# Mutating a nanobody against a pentapeptide repeat protein

The target is a pentapeptide repeat-containing protein from an unclassified Spirochaetota bacterium, possibly a single domain of it.

Target sequence: MFLQTGCTSAGCGRPCAFLLETCLQHAADPGGYAALVREHLAGSSRLADLNLEGLEAEGLDFRGRRIRCLLLSRARLAGARFDDARIRLLFLDFASLTDCSFDGCKAHCLVLGGATMERCSFRGTDLLRCNFVGVRGRDCVFDGSDLYASRFTSAVLERASFHDCNLKRVRFEGASLSEVDFQASNAEEAFFE

Starting nanobody: QVQLVESGGGLVQPGGSLRLSCAASGFISDDMVLAWFRQAPGKEREGVSWLFLEVGHATYVDSVKDRFTISRHNANNTVYLQMNMLKPEDTAIYYCAALRGFPGYLLPEEYDYWGQGTQVTVSS

Folding the sequences together gives this model.
Amino acid sequence: MFLQTGCTSAGCGRPCAFLLETCLQHAADPGGYAALVREHLAGSSRLADLNLEGLEAEGLDFRGRRIRCLLLSRARLAGARFDDARIRLLFLDFASLTDCSFDGCKAHCLVLGGATMERCSFRGTDLLRCNFVGVRGRDCVFDGSDLYASRFTSAVLERASFHDCNLKRVRFEGASLSEVDFQASNAEEAFFE
Amino acid sequence: QVQLVESGGGLVQPGGSLRLSCAASGFISDDMVLAWFRQAPGKEREGVSWLFLEVGHATYVDSVKDRFTISRHNANNTVYLQMNMLKPEDTAIYYCAALRGFPGYLLPEEYDYWGQGTQVTVSS
């Protein structure tokens, strides 16, 4: 568990954003924050704990990084790359993701609950027991991934591909699935009802 | 094996504040989520906020995110919901809930343990 200091803005109890003395909502220069984060990522291959809640950014590069905890709740990310990243805890709950890639990513805990995803790729991932509850995805690809026991309960997926996946004990109860491909996957071992 | 007891509800004027407490007992572990739900008269139970214990990460529904704060006191396994700038539409029975596993969308059916609820009434 990482320690977070509290936002110094009066009456705010939220944790500070990474590299700031405030949460991002109360940052003095919120427009410059993404560049500050990008510069830090360019200089480091191992990262401990990053609170990036609410971050709006394009083209962030997490490829190959080893990260203990990455908080991206309610972030708005375009073109972000997580390829081959090794992350213990990755929180993307309620995030908006466009053209992001997680190919080859491994995470012990990935939370995408309530997120919106468009044209995002999760090819060849190791994402066991991960949380996609209530996610809204369009044109997303999970091909070649191990998704054992992950939850897509109440998800809304349109034009999604799960080719050659491990879907054993994956939960799709209440999900709305339109044009979703399960070829070469063990979909009979998932729960749809 | 987990018991949740809420307290701190009551009657308050618009613009006022209340702090709800959820005392958790039994087997509590870092891989749990503690959440607050509420149910207004004649409405479905809806999510308010959750806290993932391992990292202290919390989130909020849009209608409360600038007014409510969920927090934890480690010494007594108590989770709090600080409610500021209360409005009549916040009137509801507030429930503490717990889930073993990772948080997601605030869906009541995903939660295994529930308290009995505490009434919050904001006068109109």
């Amino acid at each position: 568990m990482f320690l977070q200091t509290g936002c110094t803005s009066a009456g705010c109890g939220r944790p500070c954003a990474f590299l700031l003395e405030t949460c991002l909502q109360h940052a003095a220069d919120p427009g410059g924050y993404a560049a500050l984060v990008r510069e830090h990522l360019a200089g480091s291959s191992r990262l401990a704990d990053l609170n990036l809640e609410g971050l709006e950014a394009e083209g962030l590069d997490f490829r190959g990084r080893r990260i203990r905890c990455l908080l991206l709740s309610r972030a708005r990310l375009a073109g972000a790359r997580f390829d081959d990243a090794r992350i213990r805890l990755l929180f993307l709950d309620f995030a908006s993701l466009t053209d992001c890639s997680f190919d080859g990513c491994k995470a012990h805990c990935l939370v995408l609950g309530g997120a919106t995803m468009e044209r995002c790729s999760f090819r060849g991932t190791d994402l066991l027991r991960c949380n996609f509850v209530g996610v809204r995805g369009r044109d997303c690809v999970f091909d070649g991934s191990d998704l054992y026991a992950s939850r897509f309960t109440s998800a809304v997926l349109e034009r999604a591909s799960f080719h050659d996946c491990n879907l054993k004990r994956v939960r799709f109860e209440g999900a709305s699935l339109s044009e979703v491909d399960f070829q070469a996957s063990n979909a009979e071992e998932a729960f749809f009802e | 094996q987990v018991q949740l007891v809420e307290s701190g509800g009551g009657l308050v004027q618009p613009g006022g504040s209340l702090r709800l407490s959820c005392a958790a007992s039994g087997f509590i572990s870092d891989d749990m989520v503690l959440a607050w739900f509420r149910q207004a008269p004649g409405k479905e139970r809806e999510g308010v906020s959750w806290l993932f214990l391992e990292v202290g990460h919390a989130t909020y529904v849009d209608s409360v995110k600038d007014r409510f704060t969920i927090s934890r006191h480690n010494a007594n396994n108590t989770v709090y919901l600080q409610m500021n700038m209360l409005k009549p539409e916040d009137t509801a029975i507030y429930y503490c809930a717990a889930l073993r596993g990772f948080p997601g969308y605030l869906l009541p059916e995903e939660y295994d343990y529930w308290g009995q609820g505490t009434q919050v009434t904001v006068s109109s």

Residues are numbered sequentially along each chain, without an antibody numbering scheme. Nothing here is measured: structures and outcomes alike are computed predictions.

The site combines hydrophobic strand residues (Leu71, Phe91, Val111) with charged and polar loop residues (Arg14, Arg74, Asp93, Asn131, Arg151). The nanobody meets it with two loops, CDR2 and CDR3, and some framework. Each trial mutates the baseline, meaning the best nanobody so far.

## Trial 1: Glu54 to Ile, His57 to Arg, Phe102 to Leu

Problem: In CDR2, Glu54 forms a salt bridge with target Arg88, while His57 touches target Leu71, Ser73 and Phe91. In CDR3, Phe102 rests on target Cys109. What happens with Ile, Arg and Leu, respectively?

Solution: The variant underperforms in silico. It cannot be placed reliably on the target, so no single mutation can be blamed.

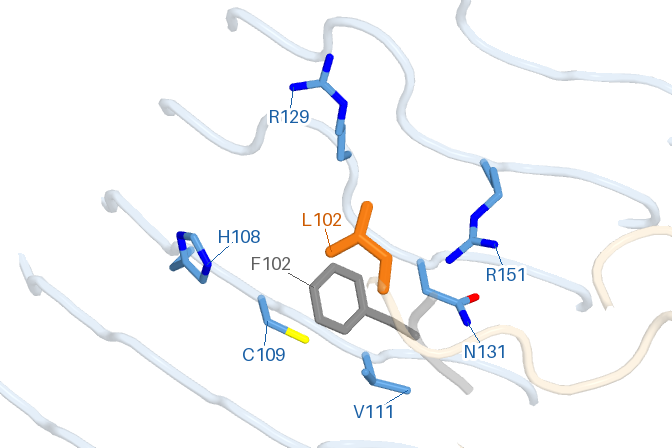
Phe102 to Leu, with the old side chain gray, the new one orange, and target residues including Cys109 and Asn131 blue. Only one of the repeated predictions is pictured each time, with dashes for its possible hydrogen bonds; a bond that most other predictions lack is treated as absent in the text.

## Trial 2: Phe102 to Ser

Problem: Besides touching target Cys109, Phe102 makes backbone hydrogen bonds to target Asn131 and Arg151. What does a small serine do here?

Solution: It is predicted to be neutral, and the baseline stays. Ser102 only grazes target Cys109, and the nanobody shifts. Its Leu106 reaches target Val133, perhaps offsetting contacts lost elsewhere.

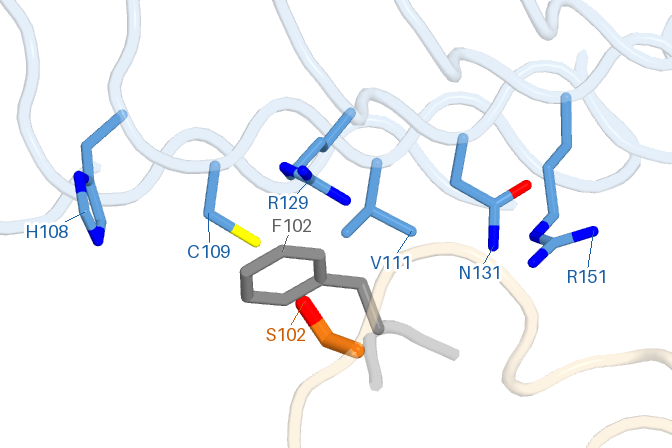
Phe102 to Ser beside target Cys109, Asn131 and Arg151.

## Trial 3: Phe52 to Gly, Thr59 to Ser, Gly104 to Asp

Problem: In CDR2, Phe52 lies against target Phe91 and Thr59 brushes target Asp93. In CDR3, Gly104 skims target Val111 and Asn131. How do Gly52, Ser59 and Asp104 fare?

Solution: They are expected to hurt badly, and no dependable binding geometry emerges. Losing an aromatic ring or crowding a charge against hydrophobic surface could each contribute.

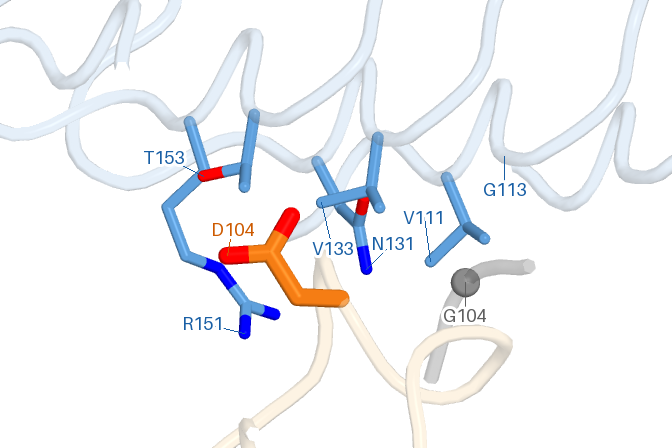
Gly104 to Asp, overlaid on the baseline pose, near target Val111, Gly113 and Asn131.

## Trial 4: Pro103 to Phe

Problem: Pro103 in CDR3 sits on target Phe91 and Val111, and its backbone hydrogen-bonds to target Asn131. What about phenylalanine?

Solution: The two designs are about level by the score, so proline stays. Phe103 leans on target Arg129 instead, apparently trading one set of contacts for another.

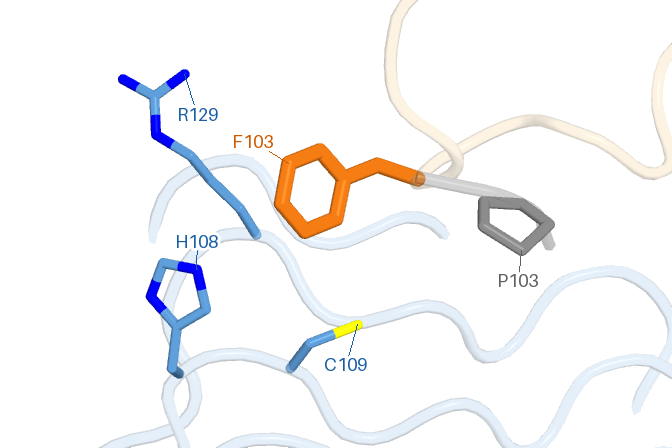
Pro103 to Phe, with the old binder overlaid on the new pose, near target His108, Cys109 and Arg129.

## Trial 5: Tyr105 to His

Problem: Tyr105 in CDR3 covers target Phe94, Gly114 and Val133. How does histidine's smaller ring compare?

Solution: Predicted binding hardly changes, and the mutation is not kept. His105 covers the same patch plus target Gly113 and Gly134, suggesting that either ring fits.

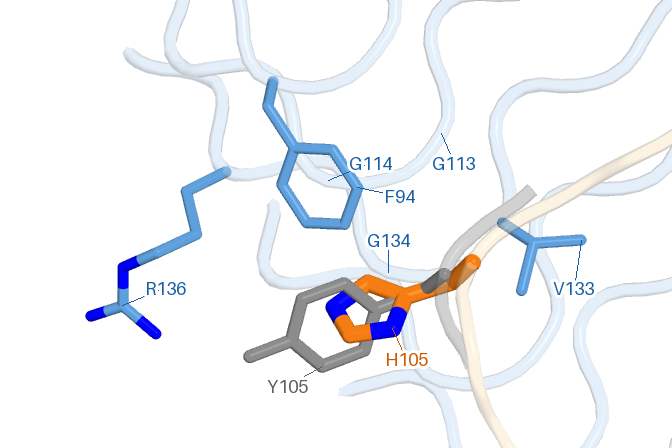
Tyr105 to His near target Phe94, Gly114 and Val133.

## Trial 6: Leu53 to Met

Problem: Leu53 in CDR2 makes only glancing contact with target Met1. What does methionine change?

Solution: The swap is neutral in silico and is set aside. Met53 finds no lasting partner, probably because it lies at the interface's margin.

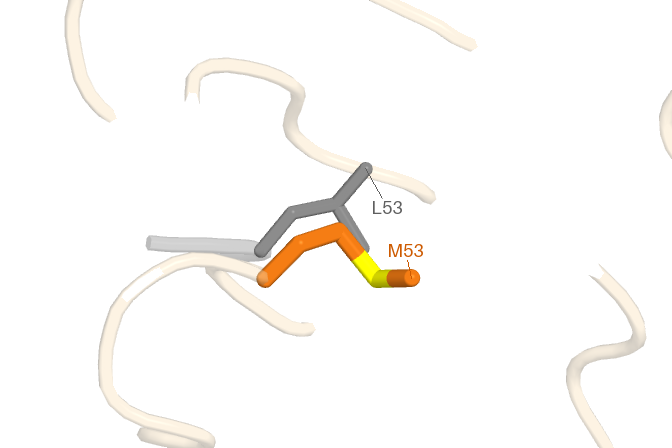
Leu53 to Met, with no target residue near enough to draw.

## Trial 7: Thr59 to Pro

Problem: Thr59 lightly touches target Arg74, Asp93 and Phe94. What follows if it becomes proline?

Solution: This variant is predicted to bind worse, and its placement is uncertain. Proline restricts the backbone and lacks an amide hydrogen, so it may distort the end of CDR2.

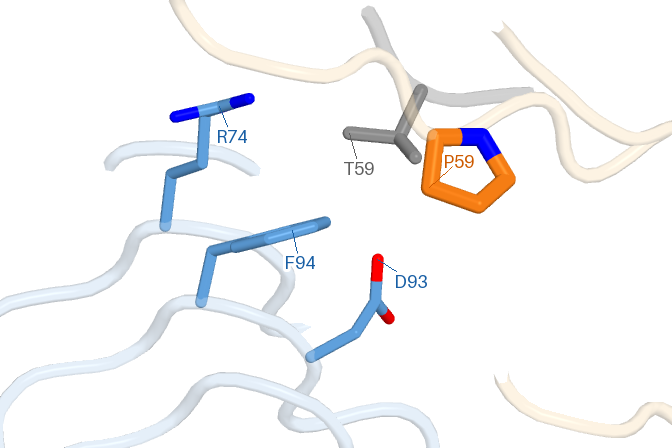
Thr59 to Pro near target Arg74, Asp93 and Phe94.

## Trial 8: His57 to Met

Problem: His57 nestles against target Leu71 and Phe91 and hydrogen-bonds to target Ser73. How does methionine do?

Solution: Methionine is inferior by the score, with no trustworthy complex to inspect. This spot may need polar bonding as well as packing, and methionine offers little of it.

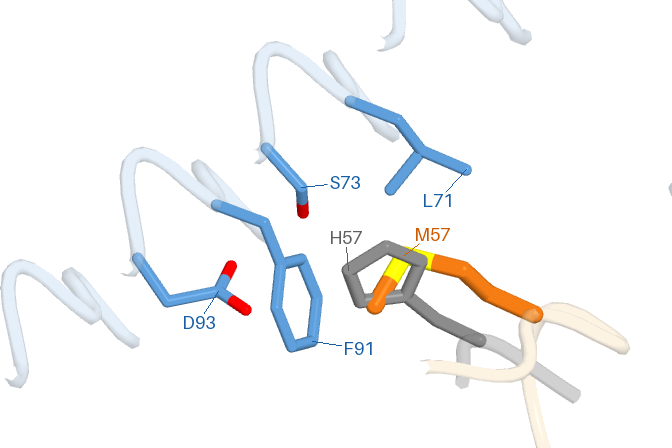
His57 to Met among target Leu71, Ser73, Phe91 and Asp93.

## Trial 9: Phe52 to Arg, Leu53 to Ile, Phe102 to Leu

Problem: Phe52 contacts target Phe91, Leu53 grazes target Met1, and Phe102 meets target Cys109. What do Arg52, Ile53 and Leu102 bring?

Solution: The set is predicted to be deleterious, leaving the starting design as the baseline. The binding geometry is unresolved, though a charge facing target Phe91 is one plausible cause.

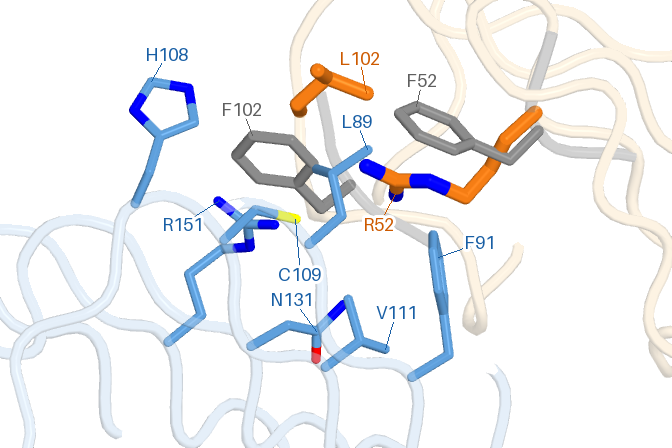
Phe102 to Leu and Phe52 to Arg near target Leu89, Phe91 and Cys109.

## Trial 10: Glu54 to Ile, His57 to Arg, Pro103 to Gln

Problem: Glu54 pairs with target Arg88, His57 bonds to target Ser73, and Pro103 covers target Phe91 and Val111. What comes of Ile54, Arg57 and Gln103?

Solution: This design far outperforms the baseline in silico and replaces it. The nanobody shifts, and Arg57 adds a salt bridge to target Asp93 while still contacting Leu71 and Ser73. Gln103 lies along target Arg129 and Arg151, keeping the backbone bond to Asn131. Ile54 only brushes target Phe2 and Leu89, and framework Asp66 pairs with target Arg14.

Better charge pairing may contribute. However, Ile54 and Arg57 also appear in trial 1, so the combination seems to matter.

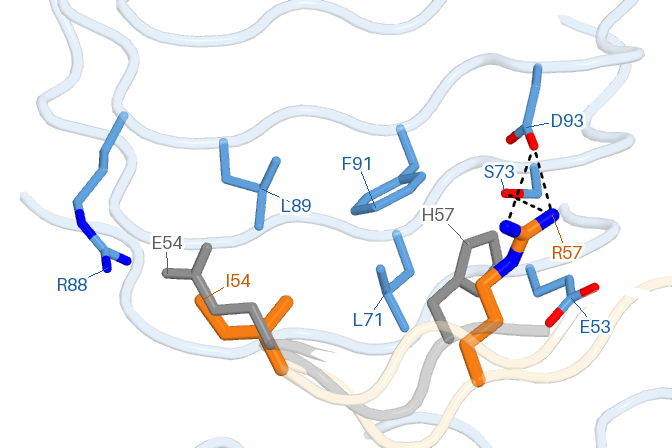
His57 to Arg and Glu54 to Ile near target Leu71, Ser73, Arg88 and Asp93.

## Trial 11: Arg57 to Asp, Gly104 to Tyr, Tyr105 to Phe

Problem: Arg57 and Tyr105 now both bond to target Asp93, while Gly104 skims target Asn131, Val133 and Arg151. How do Asp57, Tyr104 and Phe105 compare?

Solution: Together they are expected to hurt. Tyr104 gains packing against target Asn131 and Arg151, but Asp57 sits near the like-charged target Glu53, and Phe105 has no hydroxyl for target Asp93. Repulsion and lost bonds probably outweigh the gains.

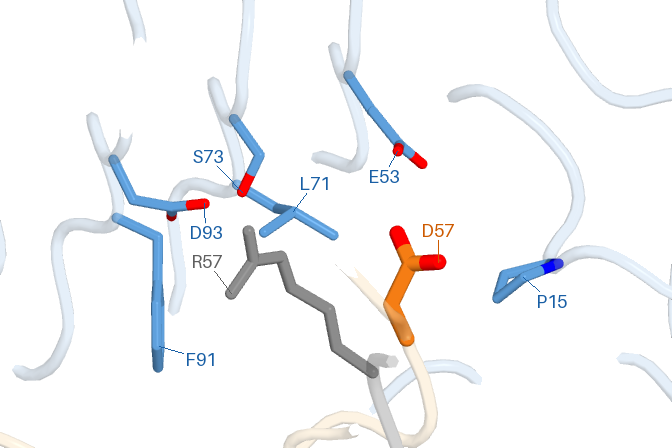
Arg57 to Asp near target Pro15, Glu53, Leu71 and Asp93.

## Trial 12: Asp30 to Phe, Arg57 to Gln, Tyr105 to Asn

Problem: Asp30 in CDR1 just reaches target Met1. Arg57 pairs with target Asp93, and Tyr105 contacts target Asp93 and Val111. What happens with Phe30, Gln57 and Asn105?

Solution: Predicted binding is far worse, and no credible arrangement emerges. Changing both partners of target Asp93 may be responsible, although Phe30 cannot be ruled out.

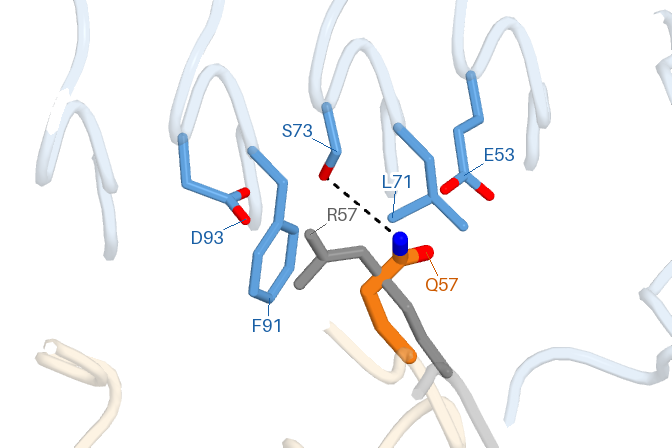
Arg57 to Gln near target Glu53, Ser73 and Asp93.

## Trial 13: Phe52 to Tyr, Arg57 to Tyr, Tyr105 to Asn

Problem: Phe52 rests on target Phe91, while Arg57 and Tyr105 share target Asp93. What is the effect of Tyr52, Tyr57 and Asn105?

Solution: The trio underperforms in silico. Tyr52 touches target Phe91 and Val111, Tyr57 hydrogen-bonds to target Ser73 and Asp93, and Asn105 moves onto target Val133. The new contacts may not repay the lost salt bridges to target Asp93 and Arg14.

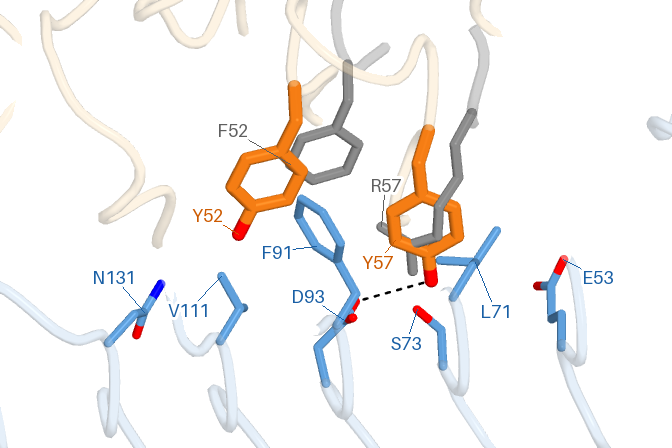
Arg57 to Tyr and Phe52 to Tyr near target Ser73, Phe91, Asp93 and Val111.

## Trial 14: Phe102 to Leu

Problem: In this baseline, Phe102 touches target Leu89 and Cys109, and its backbone bonds to target Asn131. What does leucine do on its own?

Solution: Leucine is predicted to be beneficial and joins the baseline. It keeps the backbone bond and settles against target Phe91, Cys109 and Val111, where its branched shape probably fits better. Nanobody Gln103 also gains a hydrogen bond to the backbone of target Ala149.

This design differs from the trial 1 variant only by Pro103 to Gln, so glutamine makes the predicted difference in this combination.

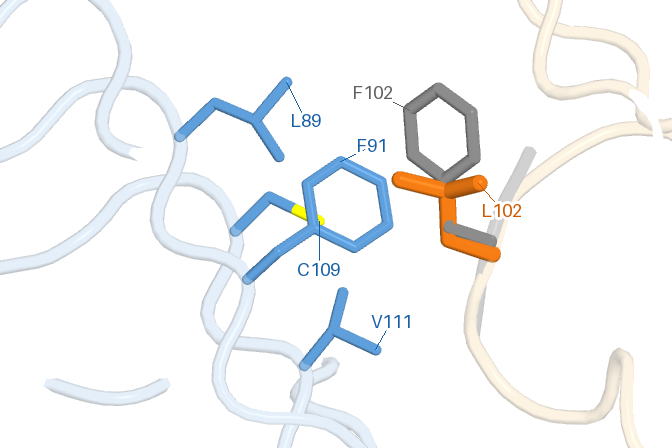
Phe102 to Leu among target Leu89, Phe91, Cys109 and Val111.

## Trial 15: Phe52 to Ile

Problem: Phe52 still lies against target Phe91. How does isoleucine, hydrophobic but ringless, compare?

Solution: By the score it is inferior, so phenylalanine stays. Ile52 also touches target Phe91, so the contacts alone do not explain the result. A broad ring may simply cover that residue better.

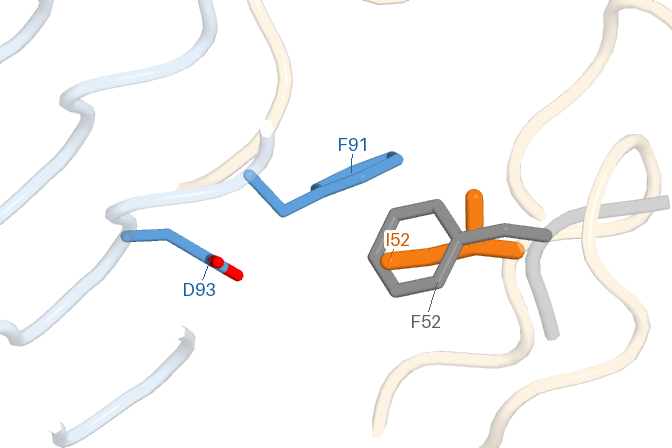
Phe52 to Ile beside target Phe91 and Asp93.

## The resulting design

The best design comes from trial 14 and carries Glu54 to Ile, His57 to Arg, Phe102 to Leu and Pro103 to Gln. It is predicted to bind far better than the start, with a confidently modelled interface.

Final nanobody: QVQLVESGGGLVQPGGSLRLSCAASGFISDDMVLAWFRQAPGKEREGVSWLFLIVGRATYVDSVKDRFTISRHNANNTVYLQMNMLKPEDTAIYYCAALRGLQGYLLPEEYDYWGQGTQVTVSS

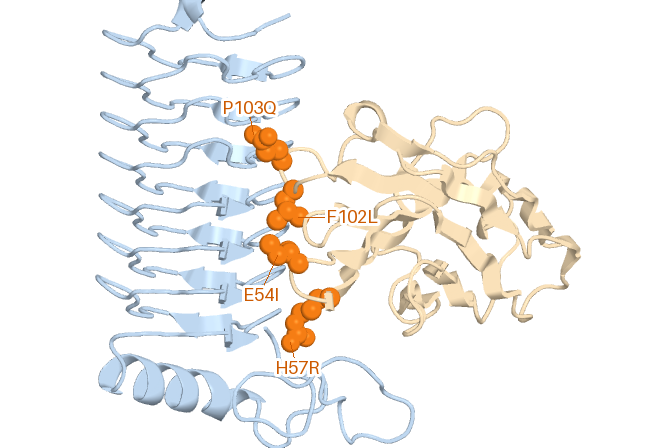
The whole final complex, with the target pale blue, the binder pale orange and the mutated side chains as orange spheres.

## What this target wants

The predictions favor a hydrophobic center around target Phe91, supplied by an aromatic Phe52, a compact Val55 and a branched Leu102. Nanobody Ile54, Leu106 and Leu107 extend that packing.

Around it, they favor matched polar groups. Gln103 lies along target Arg129 and Arg151, Tyr105 hydrogen-bonds to target Asp93, and the CDR3 backbone bonds to target Asn131. Nanobody Asp62, Asp66 and Glu110 pair with target Arg74, Arg14 and Arg151, respectively. Arginine is favored at position 57 alongside Gln103, though its salt bridge may be dispensable: the final model shows it simply resting against target Pro15, Asn51 and Leu71.

The predictions argue against isoleucine at 52, methionine at 57 and proline at 59. Less directly, they disfavor an acid near target Glu53 and replacing Arg57 and Tyr105 together. These preferences depend on context, since Leu102 appears in two losing combinations yet is expected to help once its neighbors change.